How does a protein get a grip on the side of a helix, where greasy and charged side chains lie next to one another? It has to cover the nonpolar surface while finding partners for the polar groups it takes away from water. That was the problem posed here by a glutaredoxin family protein from Chloroflexota, and the binder was a nanobody of 115 residues.

The target sequence: MSREVTLYTRSDCGLCNEAIEELWMLRGSLGFTLVSRNVDDDPALIERYNDVVPVIAVGDHVVAHAPIDFTNLRDALSAALG

The starting nanobody: QVQLVESGGALVQPGGSLRLSCAASGFTDSDYYLRWYRQAPGKEREWVAGMDTRAGWKSYEDSVKGRFTISRDDARNTVYLQMNSLKPEDTAVYYCNVLDGTEYWGQGTQVTVSS

Folding the sequences together gives this model.
């Protein structure tokens, strides 16, 4: 399995810009594939994540969600990616 | 080595349109997070638009929503900023910026909107 990090976003999300920028910076040092998913495209994702977008996940494991603590994000991702 | 080259800046009348280009080369990956920034005289550089080139996710600063469109050509080595309904307050040097493990900047292209 490739090392994949999923960022769940929505179309009108001010906080998502900061999360995506941080993930693209971390991709270079941690070596993962970043995938973005817009929850507005899937009613099940809206129901699951509507109040906590942006969400950062590795597989089914939610690593962080809004409000995201960026000071610990690198270590949390590294641990989840194994 | 990574290079970012902006082009398309010009003098245009209010209500006009311009298309800026950012040619990105020297990246080992074919995908990256590309952003447009602008800086007006005497002001701080501000974010305008961004695009995750792999997922196609796009975002815009509130004052340009509905007027500016970020897009990528099929070759995936050039990203555009289509600017419509231009206003004098859009006057600035526009910079291309790429995130891919670190941050890269272009030299900027001047856009002037004046009657």
């Amino acid at each position: 399995m490739s090392r994949e990090v999923t960022l769940y976003t929505r179309s009108d999300c001010g906080l998502c810009n900061e999360a995506i920028e941080e993930l693209w910076m971390l991709r270079g040092s941690l070596g993962f594939t970043l995938v973005s998913r817009n929850v507005d495209d899937d009613p099940a994702l809206i129901e699951r994540y509507n109040d906590v977008v942006p969400v950062i996940a590795v597989g089914d494991h939610v690593v962080a969600h809004a409000p995201i603590d960026f000071t610990n994000l690198r270590d949390a991702l590294s641990a989840a990616l194994g | 080595q990574v290079q970012l080259v902006e082009s398309g800046g010009a003098l245009v009348q209010p209500g006009g349109s311009l298309r800026l280009s950012c040619a990105a080369s020297g990246f080992t990956d074919s995908d990256y997070y590309l952003r447009w920034y602008r800086q007006a005289p005497g002001k701080e550089r501000e974010w305008v638009a961004g695009m995750d080139t792999r997922a196609g996710w796009k975002s815009y600063e509130d004052s340009v929503k509905g007027r500016f469109t970020i897009s990528r050509d099929d070759a995936r080595n050039t990203v555009y900023l289509q600017m419509n309904s231009l206003k004098p307050e859009d006057t600035a040097v526009y910079y291309c910026n790429v995130l891919d493990g670190t941050e890269y900047w272009g030299q900027g292209t001047q856009v002037t909107v004046s009657s």

Every structure and every effect on binding came from a computational model, and none was measured. Residues are numbered sequentially along each chain, without antibody numbering. Each variant was compared with the parent sequence, meaning the best design up to that point. At the outset, the model could not place the nanobody on the target with confidence.

## Variant 1: position 57

The predicted verdict on Trp57Tyr, in CDR2, was improved binding. A defined complex appeared, with the tyrosine lying against the target's Thr9, Cys16, Asn17 and Ile20 and hydrogen bonding to the backbone of its Cys13. A smaller ring with a hydroxyl at its tip plausibly suited this partly polar patch. Tyr57 was carried forward.

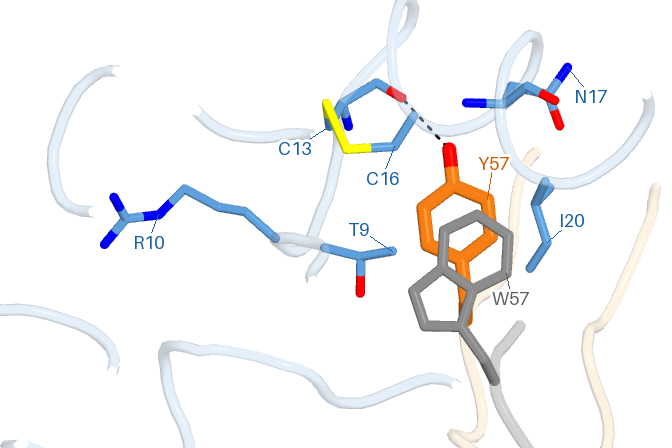
Trp57Tyr, with the old side chain in gray, the new one in orange and target residues, including Thr9, Cys13, Cys16, Asn17 and Ile20, in blue. These views use one predicted model apiece and draw its polar contacts as dashes; the text goes by what most predictions agree on, which may be fewer bonds.

## Variant 2: positions 52 and 100

Against the target, the Asp52Glu and Asp100Asn variant was predicted to outperform the parent sequence. In CDR2, Glu52 kept the aspartate's packing on target Ile20 and Trp24 and its hydrogen bond to Ser36, and added a hydrogen bond to Trp24. In CDR3, Asn100 traded a salt bridge with target Arg27 for a hydrogen bond. The binder's Asp31 also settled against Trp24. Glutamate's extra reach is an attractive explanation, though neither substitution was tested alone. Both were kept.

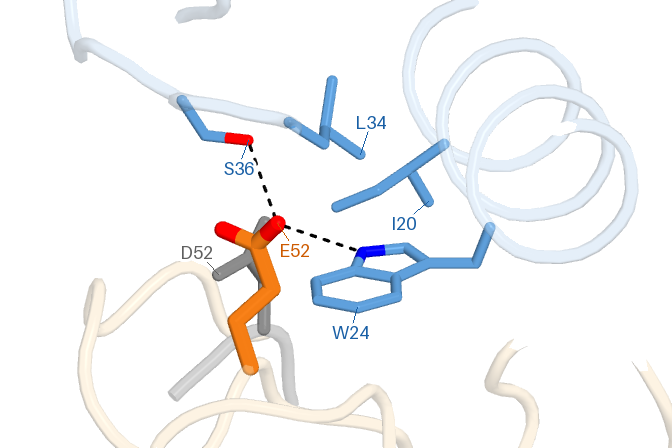
Asp52Glu beside target Ile20, Trp24, Leu34 and Ser36.

## Variant 3: positions 32, 57 and 101

With Tyr32Phe, Tyr57Arg and Gly101Met, computed binding strength seemed far lower than for the parent sequence. No reliable complex remained. In the parent, Tyr32 of CDR1 only grazed target Trp24, Gly101 of CDR3 made a backbone-to-backbone hydrogen bond with it, and Tyr57 filled its patch, now hydrogen bonding to target Asn17. Replacing that ring with a flexible cation may have cost most, but three changes shared the blame.

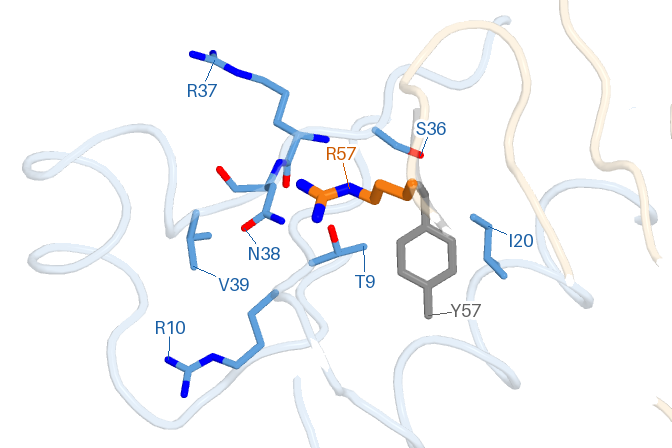
Tyr57Arg, overlaid on the parent's pose, near target Thr9, Arg10, Ile20 and Ser36.

## Variant 4: positions 52, 99 and 100

For Glu52Val, Leu99Phe and Asn100Thr, the model's verdict was greatly reduced binding. The nanobody lost its defined position. Valine could not make the two hydrogen bonds of Glu52, phenylalanine may have been too bulky where Leu99 of CDR3 met target Glu21, Trp24 and Met25, and threonine may have fallen short of target Arg27.

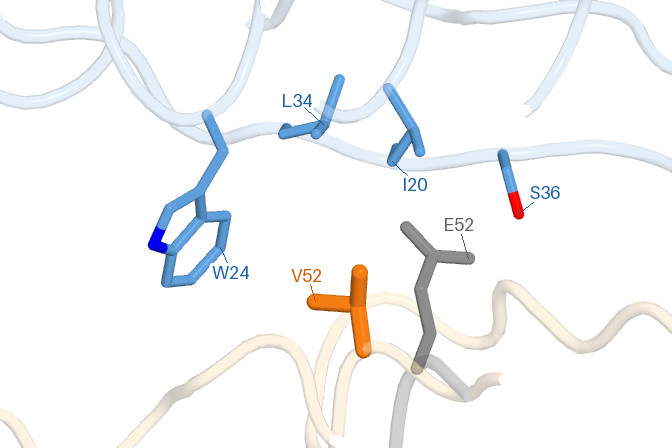
Glu52Val with target Ile20, Trp24, Leu34 and Ser36.

## Variant 5: positions 31, 32 and 100

The variant carrying Asp31Asn, Tyr32Ile and Asn100Asp performed better than the parent sequence in the model. The CDR1 contacts hardly changed: residue 31 still rested on target Trp24, and residue 32 still brushed it. Asp100, however, recovered the salt bridge with target Arg27. That charge pairing was the most visible gain, although its share was not isolated. All three went forward.

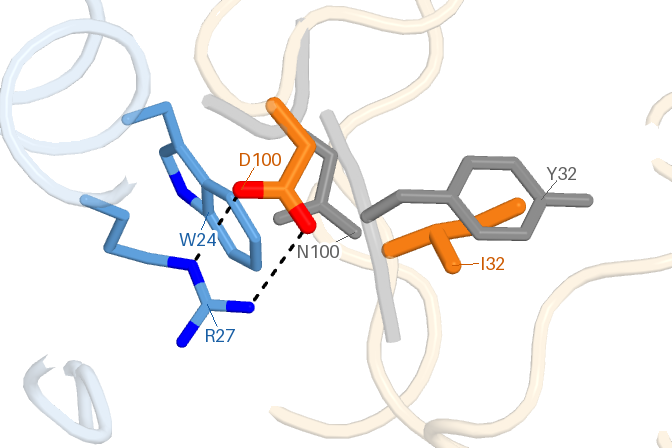
Asn100Asp and Tyr32Ile around target Trp24 and Arg27.

## Variant 6: positions 52, 57 and 101

Predicted binding strength for Glu52Gln, Tyr57Ser and Gly101Asn was far below that of the parent sequence. The model no longer settled on a pose. Serine gave up the ring that had covered target Thr9, Cys16 and Ile20, glutamine removed the charge from a hydrogen-bonding side chain, and asparagine added bulk where the two backbones met. Any of these could have mattered.

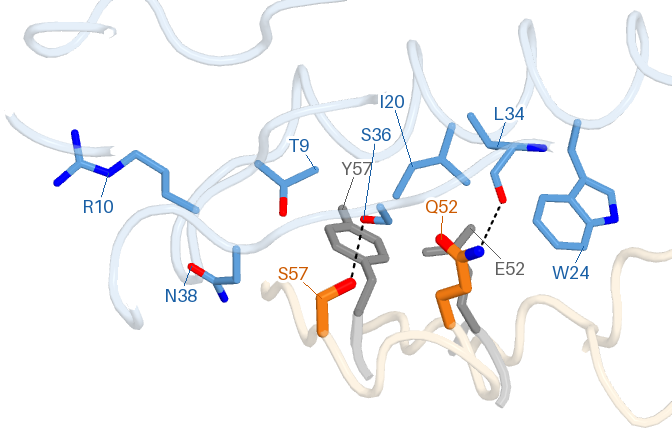
Glu52Gln and Tyr57Ser among target Thr9, Ile20, Trp24 and Ser36.

## Variant 7: position 52

The computed verdict on Glu52Tyr was sharply reduced binding. This one substitution was enough to leave the complex unresolved. Glutamate had bridged target Trp24 and Ser36 with hydrogen bonds while lying on Ile20. A rigid ring with a single hydroxyl presumably could neither fit that space nor serve both partners.

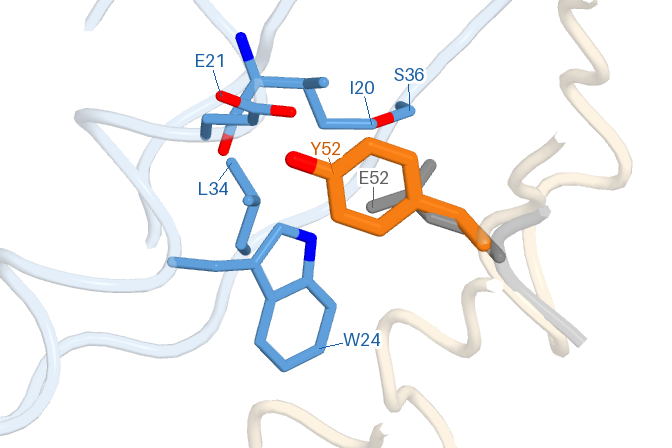
Glu52Tyr, superimposed on the parent's pose, with target Ile20, Trp24, Leu34 and Ser36.

## Variant 8: positions 52 and 55

The Glu52Leu and Ala55Thr variant was predicted to perform much worse than the parent sequence. Again there was no dependable pose. Leucine approached glutamate in size but had no polar tip for target Trp24 and Ser36, which suggests that packing alone was insufficient. Threonine complicated that reading by enlarging Ala55, a CDR2 residue that had just touched Ser36.

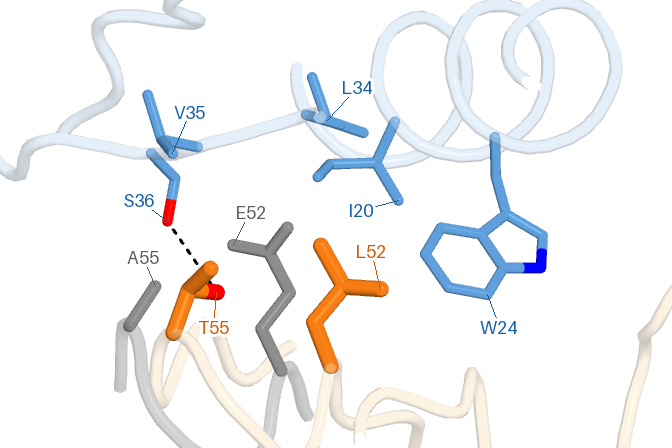
Glu52Leu and Ala55Thr near target Ile20, Trp24, Val35 and Ser36.

## Variant 9: positions 31 and 55

Modelled binding strength for Asn31Met with Ala55Val seemed far lower than for the parent sequence. The binder could not be placed confidently. Asn31 had leaned on target Trp24, and Ala55 had skimmed Ser36. Both replacements were larger and nonpolar, so crowding was possible, but these modest contacts did not explain so large a loss.

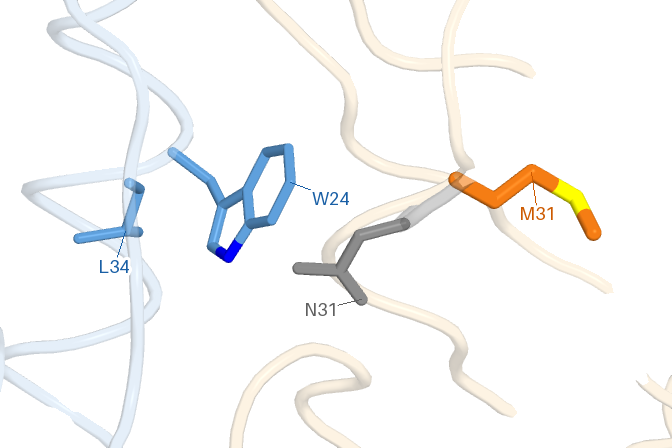
Asn31Met, laid onto the parent's pose, beside target Trp24 and Leu34.

## Variant 10: position 101

On Gly101Met alone, the predicted verdict was reduced binding. The complex survived, so this substitution was probably not the whole story in variant 3. Methionine kept the backbone hydrogen bond to target Trp24 and even added packing on Gly28. The contacts therefore did not account for the decline; perhaps the loop needed glycine's conformational freedom.

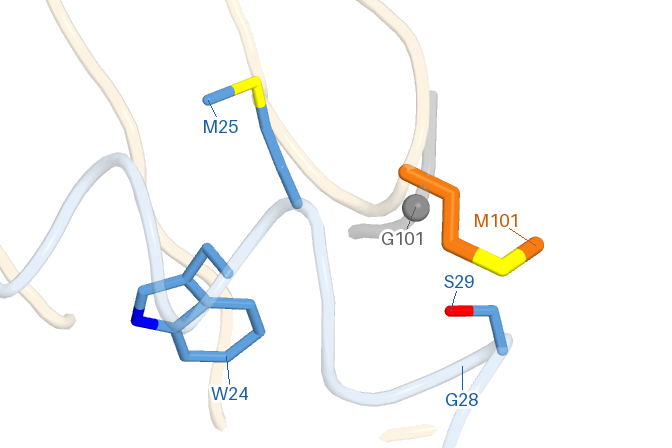
Gly101Met alongside target Trp24, Met25, Gly28 and Ser29.

## Variant 11: position 102

In the model, the Thr102Ser variant performed about on par with the parent sequence. Both side chains made only glancing contact with target Met25, so the lost methyl group apparently mattered little at this edge of CDR3. Thr102 stayed.

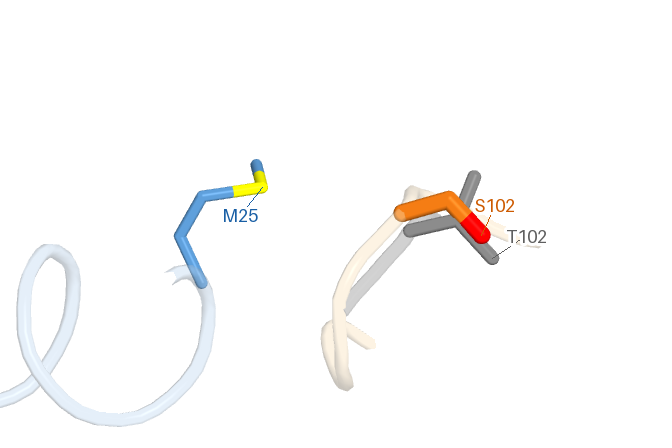
Thr102Ser next to target Met25.

## Variant 12: positions 57, 99 and 101

With Tyr57Phe, Leu99His and Gly101Ser, binding was expected to be weaker than for the parent sequence. Phe57 still covered its patch but lost the hydrogen bond to the backbone of target Asn17, while the binder's Ser59 moved against that residue. His99 hydrogen bonded to the backbone of target Glu21 but gave up leucine's packing on Trp24 and Met25. Ser101 bonded to the backbones of target Met25 and Gly28 instead of Trp24. Taken together, the new polar contacts apparently did not repay what was lost.

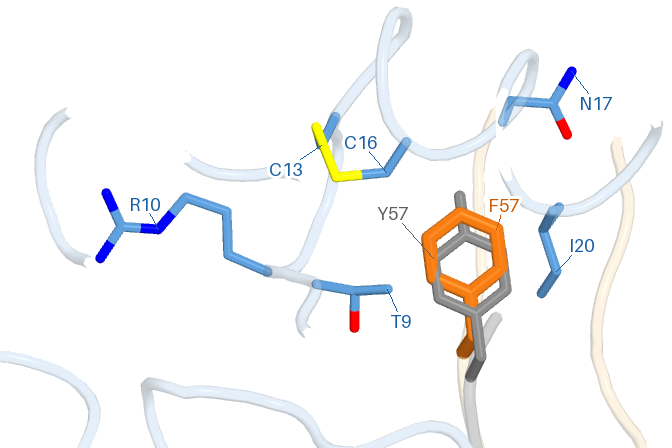
Tyr57Phe with target Thr9, Cys16, Asn17 and Ile20.

## Variant 13: positions 32, 33 and 52

The model's verdict on Ile32Ala, Tyr33Arg and Glu52Asp was greatly reduced binding. No credible pose emerged. Ile32 had been peripheral, and Asp52 had supported a complex in variant 1. Suspicion therefore fell on the loss of Tyr33 in CDR1, whose ring had spanned target Ile20, Glu21 and Trp24, although that remained an inference.

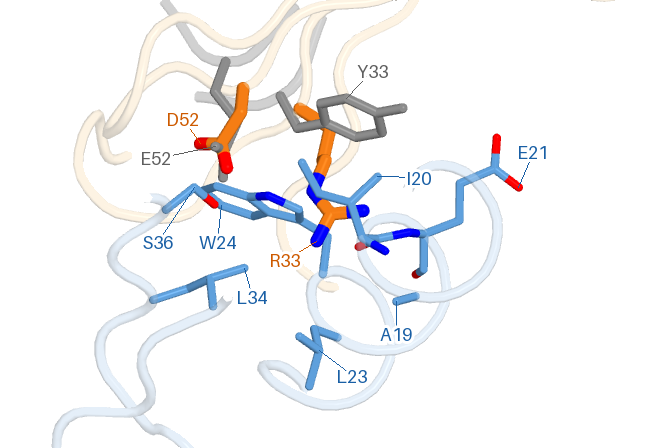
Tyr33Arg and Glu52Asp, overlaid on the parent's pose, near target Ile20, Glu21, Trp24 and Ser36.

## Variant 14: positions 31 and 55

Against the target, Asn31Met with Ala55Thr was predicted to fare far worse than the parent sequence. The pose became uncertain, as in variant 9. Both variants put methionine where Asn31 had met target Trp24, but both also put a beta-branched side chain beside target Ser36, so the two possible causes stayed entangled.

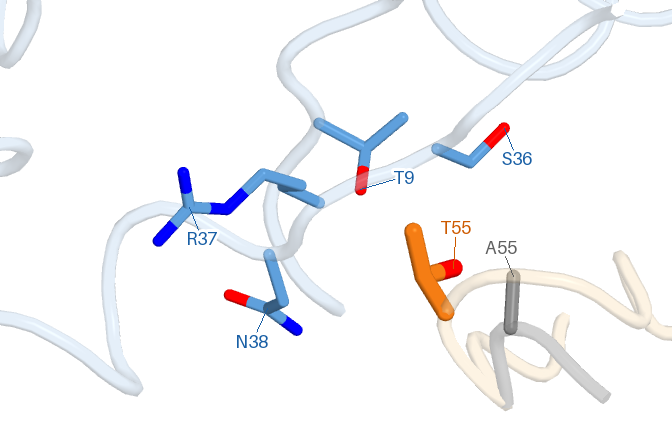
Ala55Thr, superimposed on the parent's pose, by target Thr9, Ser36, Arg37 and Asn38.

## Variant 15: positions 33 and 100

Computed binding strength for Tyr33Pro with Asp100His fell far below that of the parent sequence. The model found no convincing complex. Proline removed the broad aromatic contact with the target's helix and may have distorted the binder's backbone, while histidine withdrew the negative charge facing target Arg27.

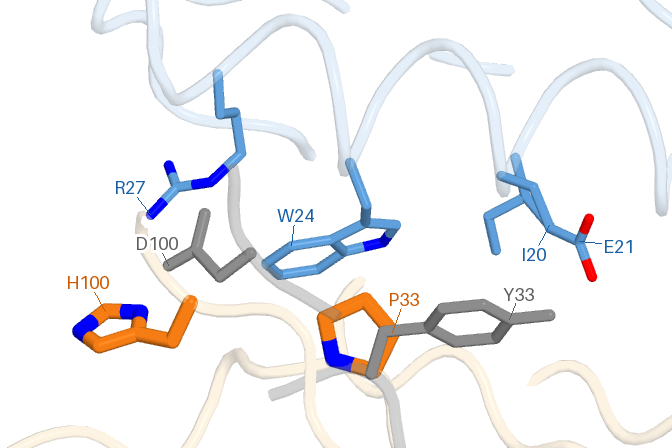
Tyr33Pro and Asp100His, laid onto the parent's pose, with target Ile20, Glu21, Trp24 and Arg27.

## Variant 16: position 55

The predicted verdict on Ala55Ser was improved binding. Where alanine had scarcely reached target Ser36, serine packed against it, though without a modelled hydrogen bond. One added oxygen seems to have closed a small gap, without the branching of valine or threonine. Ser55 joined the parent sequence.

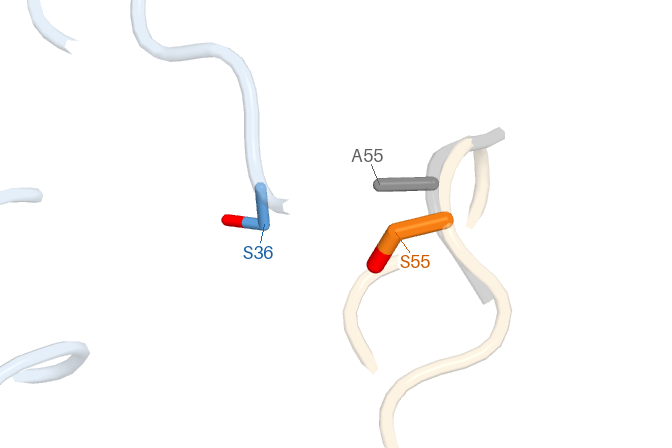
Ala55Ser beside target Ser36.

## Variant 17: position 100

The Asp100Trp variant was computed to perform worse than the parent sequence. Tryptophan packed against target Trp24 and Arg27, and the complex held, but the salt bridge was gone. A large aromatic contact was apparently a poor exchange for a carboxylate opposite that arginine, so Asp100 remained.

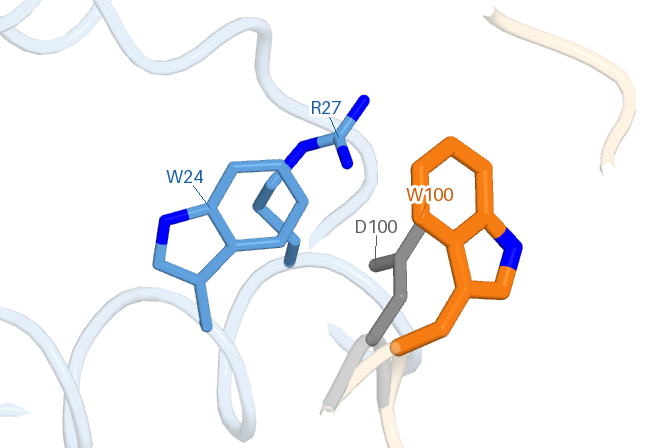
Asp100Trp against target Trp24 and Arg27.

## What the predictions favor

The best design overall was variant 16, predicted to bind far better than the start and modelled with a confident interface. It carried Asp31Asn, Tyr32Ile, Asp52Glu, Ala55Ser and Trp57Tyr, with position 100 back at its original aspartate.

Its sequence: QVQLVESGGALVQPGGSLRLSCAASGFTDSNIYLRWYRQAPGKEREWVAGMETRSGYKSYEDSVKGRFTISRDDARNTVYLQMNSLKPEDTAVYYCNVLDGTEYWGQGTQVTVSS

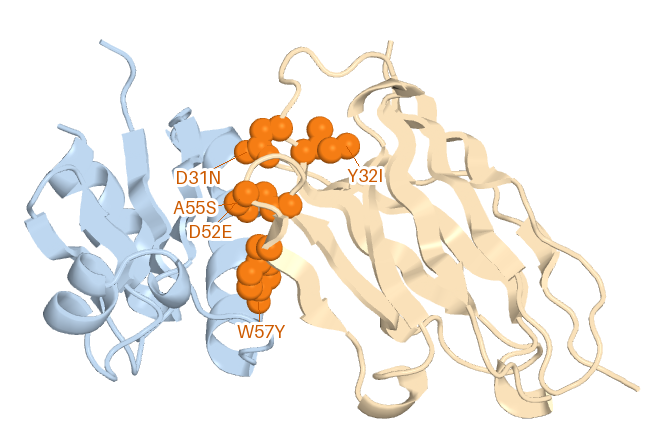
The final complex, with the target in pale blue, the binder in pale orange and side chains that differ from the start as orange spheres.

The interface centered on the target's helical Ile20 and Trp24. The predictions favored covering this surface with the binder's Tyr33 and Leu99, with Asn31 also resting on Trp24, and placing tyrosine at 57 to combine ring packing with hydrogen bonds to target Asn17. They favored glutamate at 52, long enough to link target Trp24 and Ser36, a small serine at 55, and glycine at 101 where the backbones met.

Complementary charges surrounded that core, with binder Asp100 paired to target Arg27. Binder Arg35 and framework Lys65 formed salt bridges with target Glu21 and Asp12, respectively, and binder Ser59 hydrogen bonded to Asn17, though these three positions were never varied.

The clearest things to avoid, each tested alone, were tyrosine at 52, methionine at 101 and tryptophan at 100. With less certainty, the predictions also argued against losing the rings at 33 and 57, nonpolar residues at 52, methionine at 31 and branching at 55. On this target, they favored side chains sized to their space and matched to a polar partner over added bulk.